Designing a minibinder against an Rsd/AlgQ family anti-sigma factor

The target is an Rsd/AlgQ family anti-sigma factor from Gammaproteobacteria. Its site is a helical surface that mixes nonpolar, polar and charged side chains, and the 65-residue binder lays two helices against it.

Target sequence: MESYMTTNESASDSVAAKSVGYDRRERIETTVSSLIEERQQVLVAYGKLAGLKSFDDVDPDADDTEKKRVRAAEVRTFLQLLMDYTALGHFEIYQRIIEGKERRRAVKEASDRVYPGIAATTDFIVEFNDKYDRFAATEEEMTTFDSDISKIGEVLATRGELEDEILDALQQR

Starting binder: SEEEEVAEAGEELIERIRELKAELAAEDDEERRREIRSKLGTARALVRRLITDFQRLVQRRIDAL

The two are predicted to dock like this:
């Protein structure tokens, strides 16, 4: 008798999980995939933001107002994705584990080990978001911007490493 | 508990954000797109607040031990 893991599994596993009604493994894989996708979107937006020198990637003939508008839009996009990603990890993964809804010992042990670090990165991310939520690329804002952009990149790298310990534990048999 | 209530509200808002992002990706009418973006902005602001509230509640519980 054929199992639900048939010859077409590789291309449609996550689609089949979503359409069939959830079993535990398929739900976990869907959540992990969603977090990784959100993280990738944040990192792409970060790369655009960190790789932009002042107005270098904007039309060199564009006036100062247009260059500031483009940079402000890139910051706004980054902040939106950053909050989406942070919320997804927090309320769909870490909250469940912290509240004891995860029964697997390896997952609980990884979470206990790394959650304080994840929480510290959350605190920095929220602070960064609040500081730049009305960013207009003013001269005053630019005095701290490059340093803060470098630091949020380090924070994201740290968070990704800590999250991966939990995600690796979630995907073990 | 209060942490569970905040977390449940956060999960609901995350799902709403996901739905609104899918609606935006499928919407071609610019007026409708502006409406969806406005709803996204509201939902994201609420999520940002819930993240902060949850972190503070967890910290207070830890400090009380």
């Amino acid at each position: 008798m054929e199992s639900y893991m048939t010859t077409n599994e590789s291309a449609s596993d996550s689609v089949a999980a979503k359409s069939v009604g959830y079993d535990r493994r398929e739900r976990i894989e869907t959540t992990v995939s969603s977090l990784i996708e959100e993280r990738q979107q944040v990192l792409v937006a970060y790369g655009k933001l960190a790789g932009l020198k002042s107005f270098d990637d904007v039309d060199p003939d564009a006036d100062d107002t247009e260059k500031k508008r483009v940079r402000a839009a890139e910051v706004r996009t980054f902040l939106q994705l950053l909050m989406d990603y942070t919320a997804l990890g927090h309320f769909e993964i870490y909250q469940r584990i912290i509240e004891g809804k995860e029964r697997r010992r390896a997952v609980k042990e990884a979470s206990d080990r790394v959650y304080p670090g994840i929480a510290a990165t959350t605190d920095f991310i929220v602070e960064f978001n609040d500081k730049y939520d009305r960013f207009a690329a003013t001269e005053e804002e630019m005095t701290t911007f490059d340093s803060d952009i470098s630091k949020i990149g380090e924070v994201l790298a740290t968070r990704g490493e800590l999250e991966d310990e939990i995600l690796d534990a979630l995907q073990q048999r | 508990s209060e942490e569970e209530e905040v977390a449940e509200a956060g999960e609901e808002l995350i799902e709403r954000i996901r739905e609104l992002k899918a609606e935006l990706a499928a919407e071609d009418d610019e007026e409708r797109r502006r409406e969806i973006r406005s709803k996204l902005g509201t939902a994201r602001a609420l999520v940002r607040r819930l993240i902060t509230d949850f972190q503070r509640l967890v910290q207070r519980r830890i400090d009380a031990l």

Binder helix 1 runs past target E38, D84, L88, F91 and Q95, while helix 2 covers target M83, A87 and F91 and reaches A119 and D130. All structures and binding outcomes here are computed, not measured. Each mutant alters the template, meaning the best binder so far, and is compared with it.

1. Gain, loss or no change from A7G with R18F? Prediction: gain. In helix 1, R18 only grazes target L88 and E92, whereas F18 rests against target E38, D84 and L88. G7 loosens the contact with target Q95. The ring's added packing plausibly helps, though neither mutation is tested alone. Both enter the template.

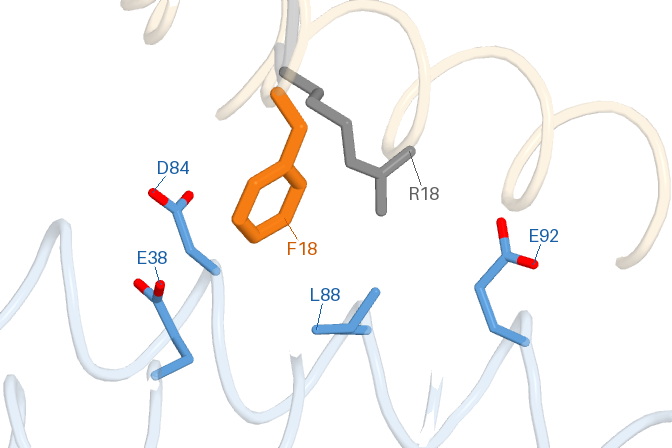
R18F is shown with the old side chain gray, the new one orange, and target E38, D84, L88 and E92 blue. Only one of the repeated predictions is pictured each time, with dashes for its possible hydrogen bonds; the text follows the consensus of the predictions, so the two can differ.

2. Does K21H weaken or strengthen the binder's modelled grip? Prediction: it weakens it greatly. K21, in helix 1, forms salt bridges with target E38 and D84. Histidine is shorter and mostly neutral, so it probably cannot replace them. The mutant has no reliable placement on the target, and the template keeps K21.

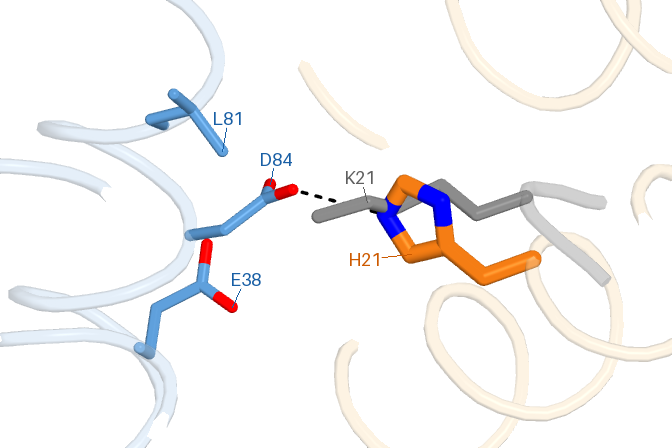
K21H is shown beside target E38, L81 and D84.

3. Should I prioritize R44I when choosing binders to make? Prediction: no, expected binding falls sharply. From helix 2, R44 lies against target Q80 and pairs with target D84. Isoleucine has no charge to offer that acid, a likely cause, although the mutant's position is too uncertain to read new contacts.

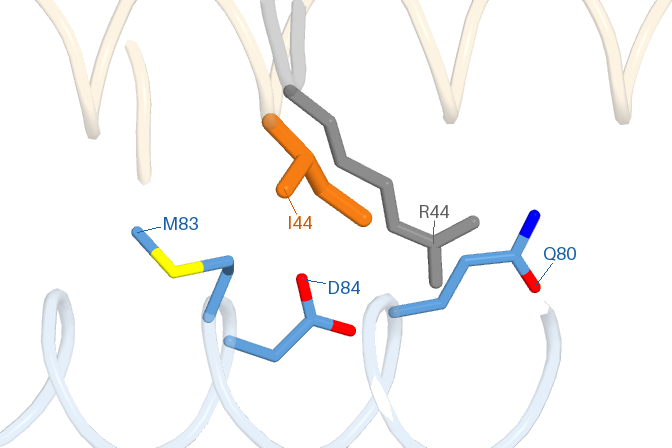
R44I, overlaid on the template's pose, appears with target Q80, M83 and D84.

4. Gain, loss or no change from E4S with K21S? Prediction: loss. Early in helix 1, S4 turns a faint contact with target E99 into a backbone hydrogen bond. S21, however, has no lasting target contact, and losing the bridges to target E38 and D84 probably outweighs that bond. Neither mutation is kept.

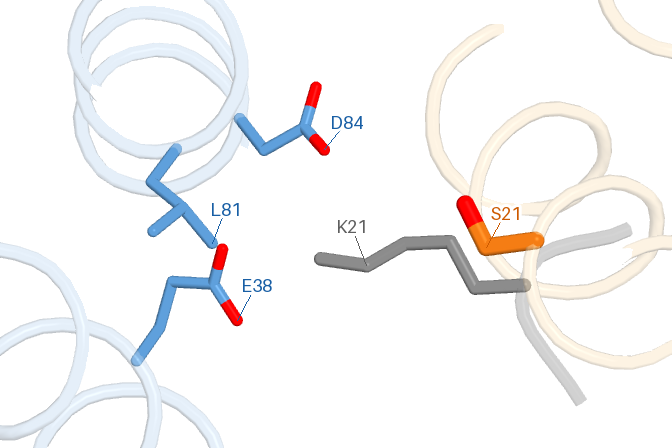
K21S is shown near target E38, L81 and D84.

5. Does Q55V weaken or strengthen the modelled grip? Prediction: it strengthens it greatly. Q55, in helix 2, hydrogen-bonds to target Y115, D123 and the backbone of A119. Valine gives up those bonds but still sits against target H90 and A119. Burying a polar group costs it its bonds to water, so a compact nonpolar side chain may suit this spot better. V55 joins the template.

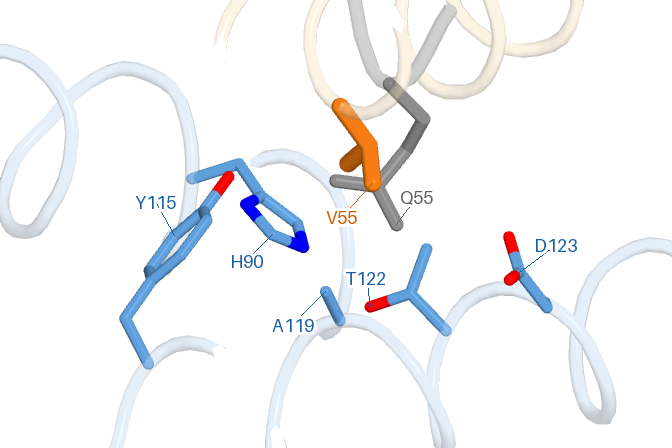
Q55V appears among target H90, Y115, A119, T122 and D123.

6. Should I prioritize V47A with R61W? Prediction: no, expected binding drops steeply. Both lie in helix 2. V47 fits against target A87 and F91, while alanine only brushes F91. R61 lightly touches target I98, and tryptophan finds no stable partner. Lost nonpolar packing at position 47 is a reasonable explanation, but the effects cannot be separated.

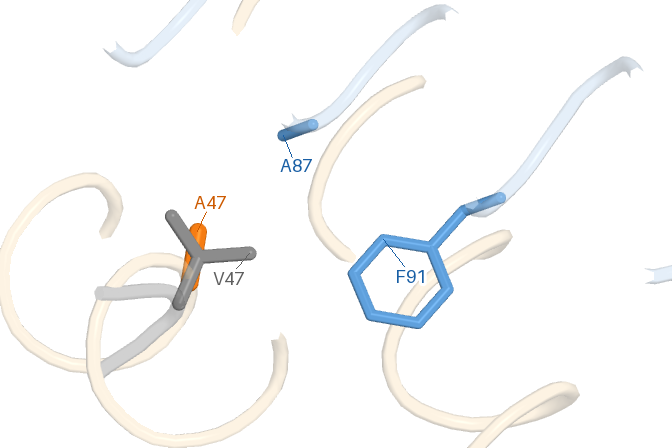
V47A is shown with target A87 and F91.

7. Gain, loss or no change from V55H? Prediction: a large loss. Histidine keeps valine's contact with target A119 but trades target H90 for T122 and D123. Like the original glutamine, it is larger and more polar than valine, which may be why it fares worse despite touching the target. V55 stays.

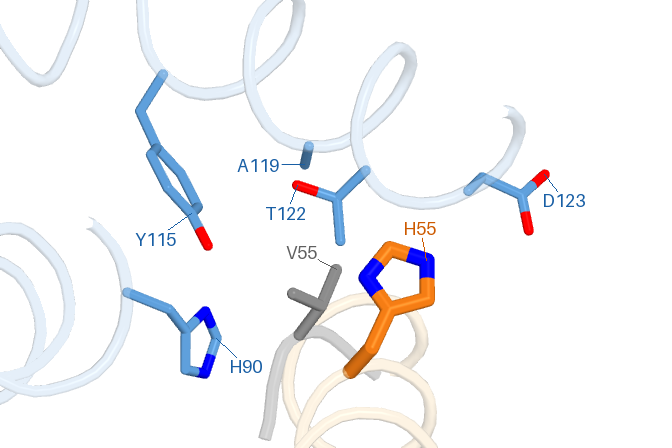
V55H appears among target H90, Y115, A119, T122 and D123.

8. Does I17V with K21Y weaken or strengthen the modelled grip? Prediction: it weakens it greatly. Binder position 17 only skims target D84 either way. Y21 leans on that aspartate and hydrogen-bonds to it, but the salt bridges to target E38 and D84 are gone. Alongside the histidine and serine mutants, this suggests that position 21 needs its positive charge.

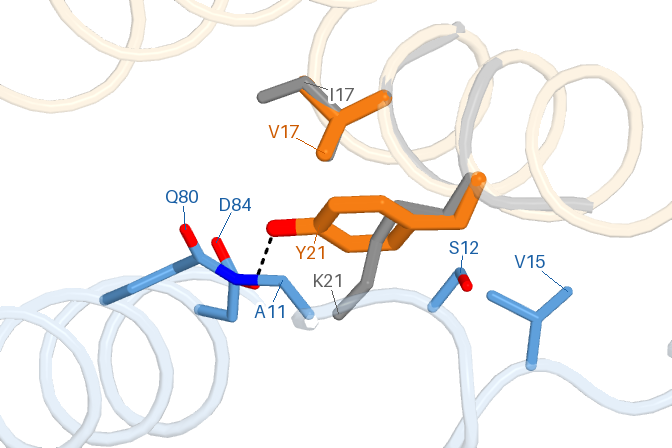
K21Y and I17V, with the old binder overlaid on the new pose, appear near target A11, S12, V15, Q80 and D84.

9. Should I prioritize I14P with I51A? Prediction: no, expected binding falls a long way. P14 still meets target A87, L88 and E92, but proline tends to disrupt a helix. In helix 2, I51 covers target T86, A87 and F91, whereas A51 touches target H90 instead. Backbone strain, lost packing or both could be responsible.

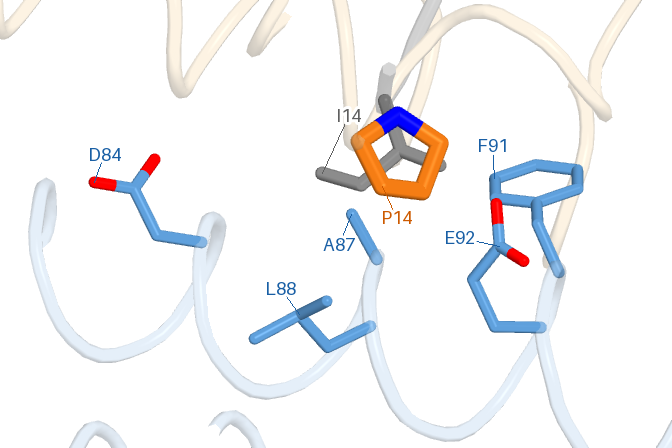
I14P is shown with target D84, A87, L88, F91 and E92.

10. Gain, loss or no change from G10Y with F54D? Prediction: a large loss. In the template, G10 just reaches target F91, and F54 lies against target F91 and Q95. No dependable arrangement emerges for the mutant. Tyrosine might crowd the target's ring, or aspartate might place a charge unfavorably beside it.

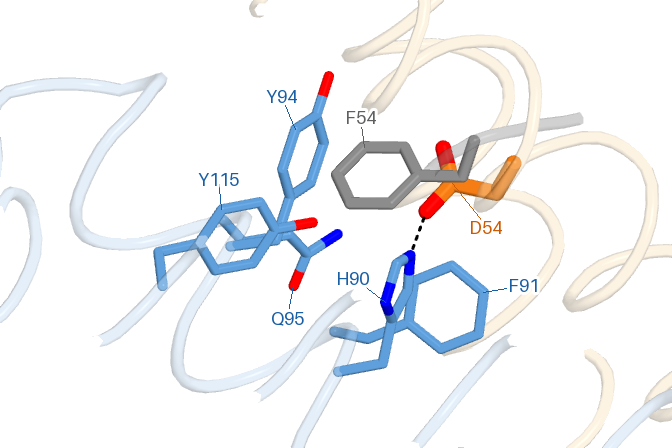
F54D appears with target H90, F91, Y94, Q95 and Y115.

11. Does E3L with E11Q weaken or strengthen the modelled grip? Prediction: it strengthens it. E11, in helix 1, bridges to target R27 and R96 but also sits near the like charge of target E92. Neutral Q11 sheds both attraction and repulsion, while position 3 stays in marginal contact around target I98. Less negative charge near the target's acids may help, though neither mutation can take sole credit. Both are carried forward.

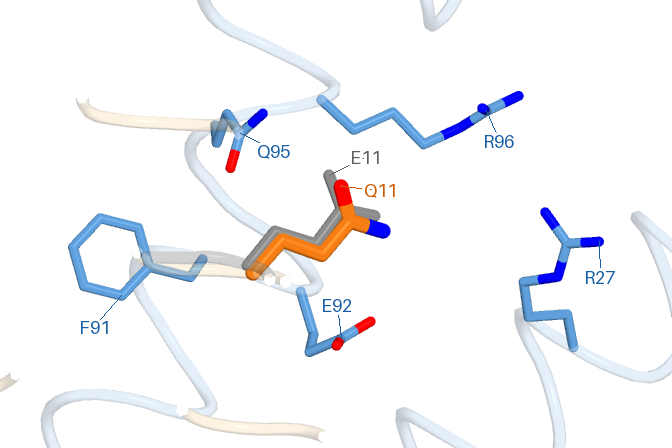
E11Q is shown near target R27, F91, E92, Q95 and R96.

12. Should I prioritize R16G with V55L? Prediction: no particular reason, as expected binding is about the same. Binder position 16 makes no persistent target contact before or after. Leucine meets target A119 and T122, as valine does in this template, consistent with a preference for aliphatic side chains here. The template is unchanged.

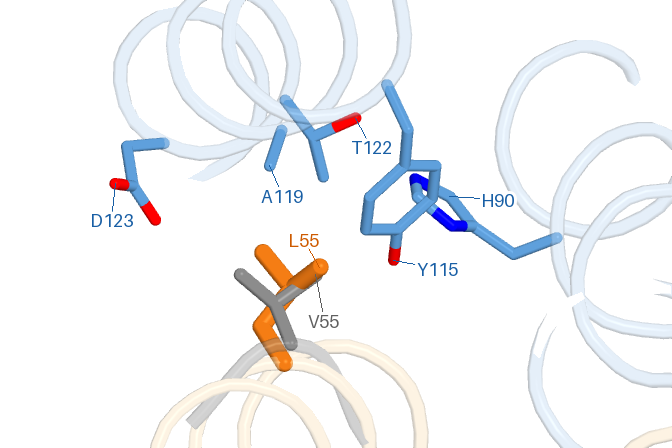
V55L appears among target H90, Y115, A119, T122 and D123.

13. Gain, loss or no change from R44N? Prediction: a large loss. Arginine's packing against target Q80 and salt bridge with target D84 dwindle to glancing contacts. Since both nonpolar isoleucine and polar asparagine fare badly, the position probably depends on arginine's reach and charge.

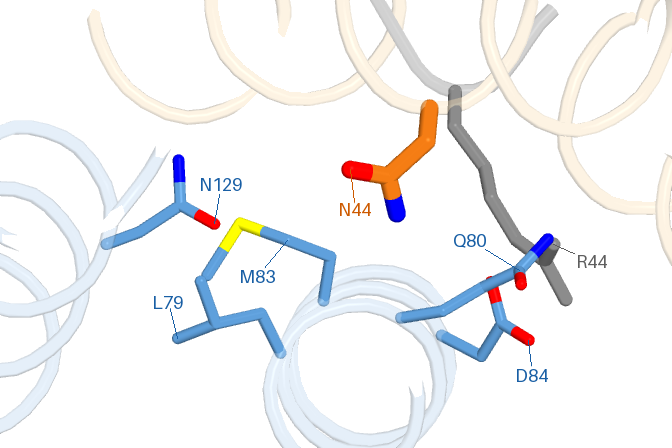
R44N is shown beside target L79, Q80, M83, D84 and N129.

14. Does Q11R with R48M weaken or strengthen the modelled grip? Prediction: neither, it is essentially unchanged. R11 replaces light contacts with a hydrogen bond to target Q95, but approaches the positive target K101. In helix 2, M48 loses the salt bridge to target D130, keeps target M83 and adds V126 and N129. These trades may cancel, and neither mutation is adopted.

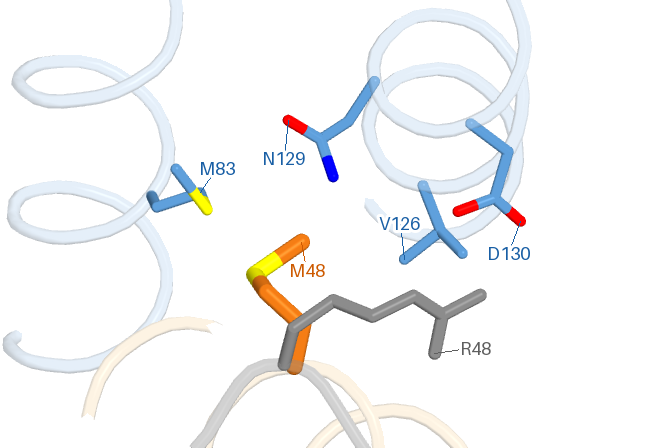
R48M appears with target M83, V126, N129 and D130.

15. Should I prioritize F54N? Prediction: yes, expected binding rises. F54 touches target H90, F91, Q95 and I98. The smaller asparagine stays against F91 and hydrogen-bonds to Q95. Elsewhere, binder L3 gains a backbone hydrogen bond to target Q95 and binder Q59 meets target Y115, although binder I14 and I51 lose some packing. The new bonds and an adjusted fit may explain the gain. N54 enters the template.

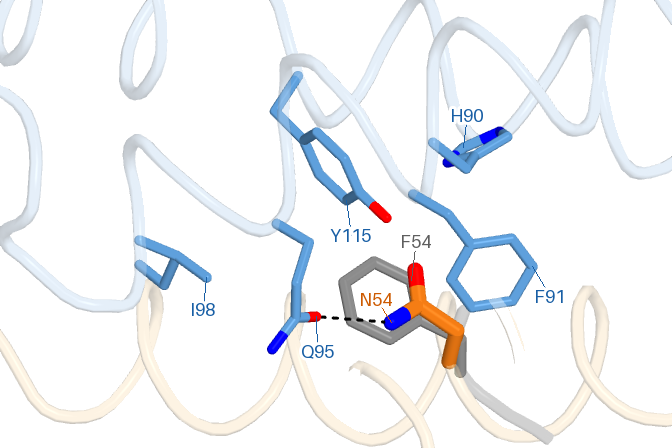
F54N is shown with target H90, F91, Q95, I98 and Y115.

16. Gain, loss or no change from G10I with Q11E? Prediction: a large loss. I10 presses on target F91, which glycine hardly reaches, while binder L50 loses its contact with that residue. E11 gives up glutamine's hydrogen bond to the target F91 backbone and bridges to target R96, but again lies beside acidic target E92. Crowding, repulsion or both may be at work, and the template stands.

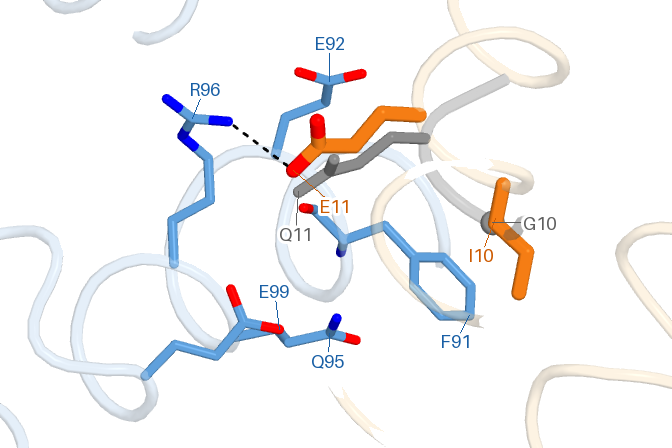
Q11E and G10I appear with target F91, E92, Q95, R96 and E99.

The best design is mutant 15, which carries E3L, A7G, E11Q, R18F, F54N and Q55V. It is predicted to bind far better than the start, with a confidently modelled interface.

Final binder: SELEEVGEAGQELIERIFELKAELAAEDDEERRREIRSKLGTARALVRRLITDNVRLVQRRIDAL

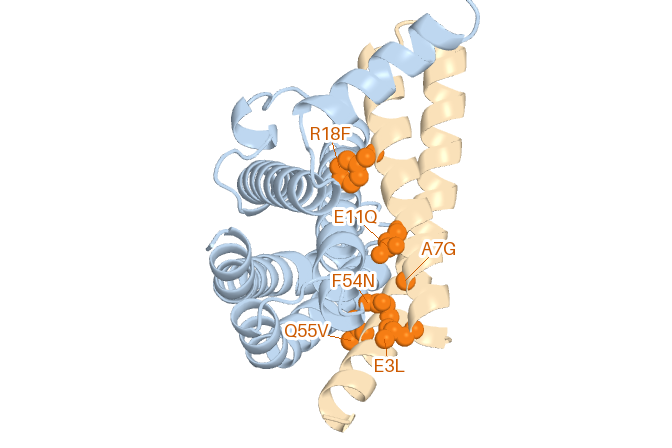
The final complex shows the target in pale blue and the binder in pale orange, with side chains that differ from the start as orange spheres.

What does this target want from a binder? The predictions favor long, positive side chains at binder positions 21 and 44, with lysine bridging target E38 and D84 and arginine also pairing with D84. The bridge from binder R48 seems more negotiable. Over target A87, L88 and F91, they favor keeping the nonpolar cover of binder I14, F18, V47 and I51, though that evidence comes from paired mutations.

At binder position 55, they favor valine, or perhaps leucine, against target A119. Beside target F91 and Q95, they favor neutral amides: asparagine at binder position 54 and, less certainly, glutamine at 11. They argue against removing the binder's charge at 21 or 44 and against glutamine or histidine at 55. More tentatively, they disfavor bulk at 10, acids at 11 or 54, proline at 14, and alanine at 47 or 51.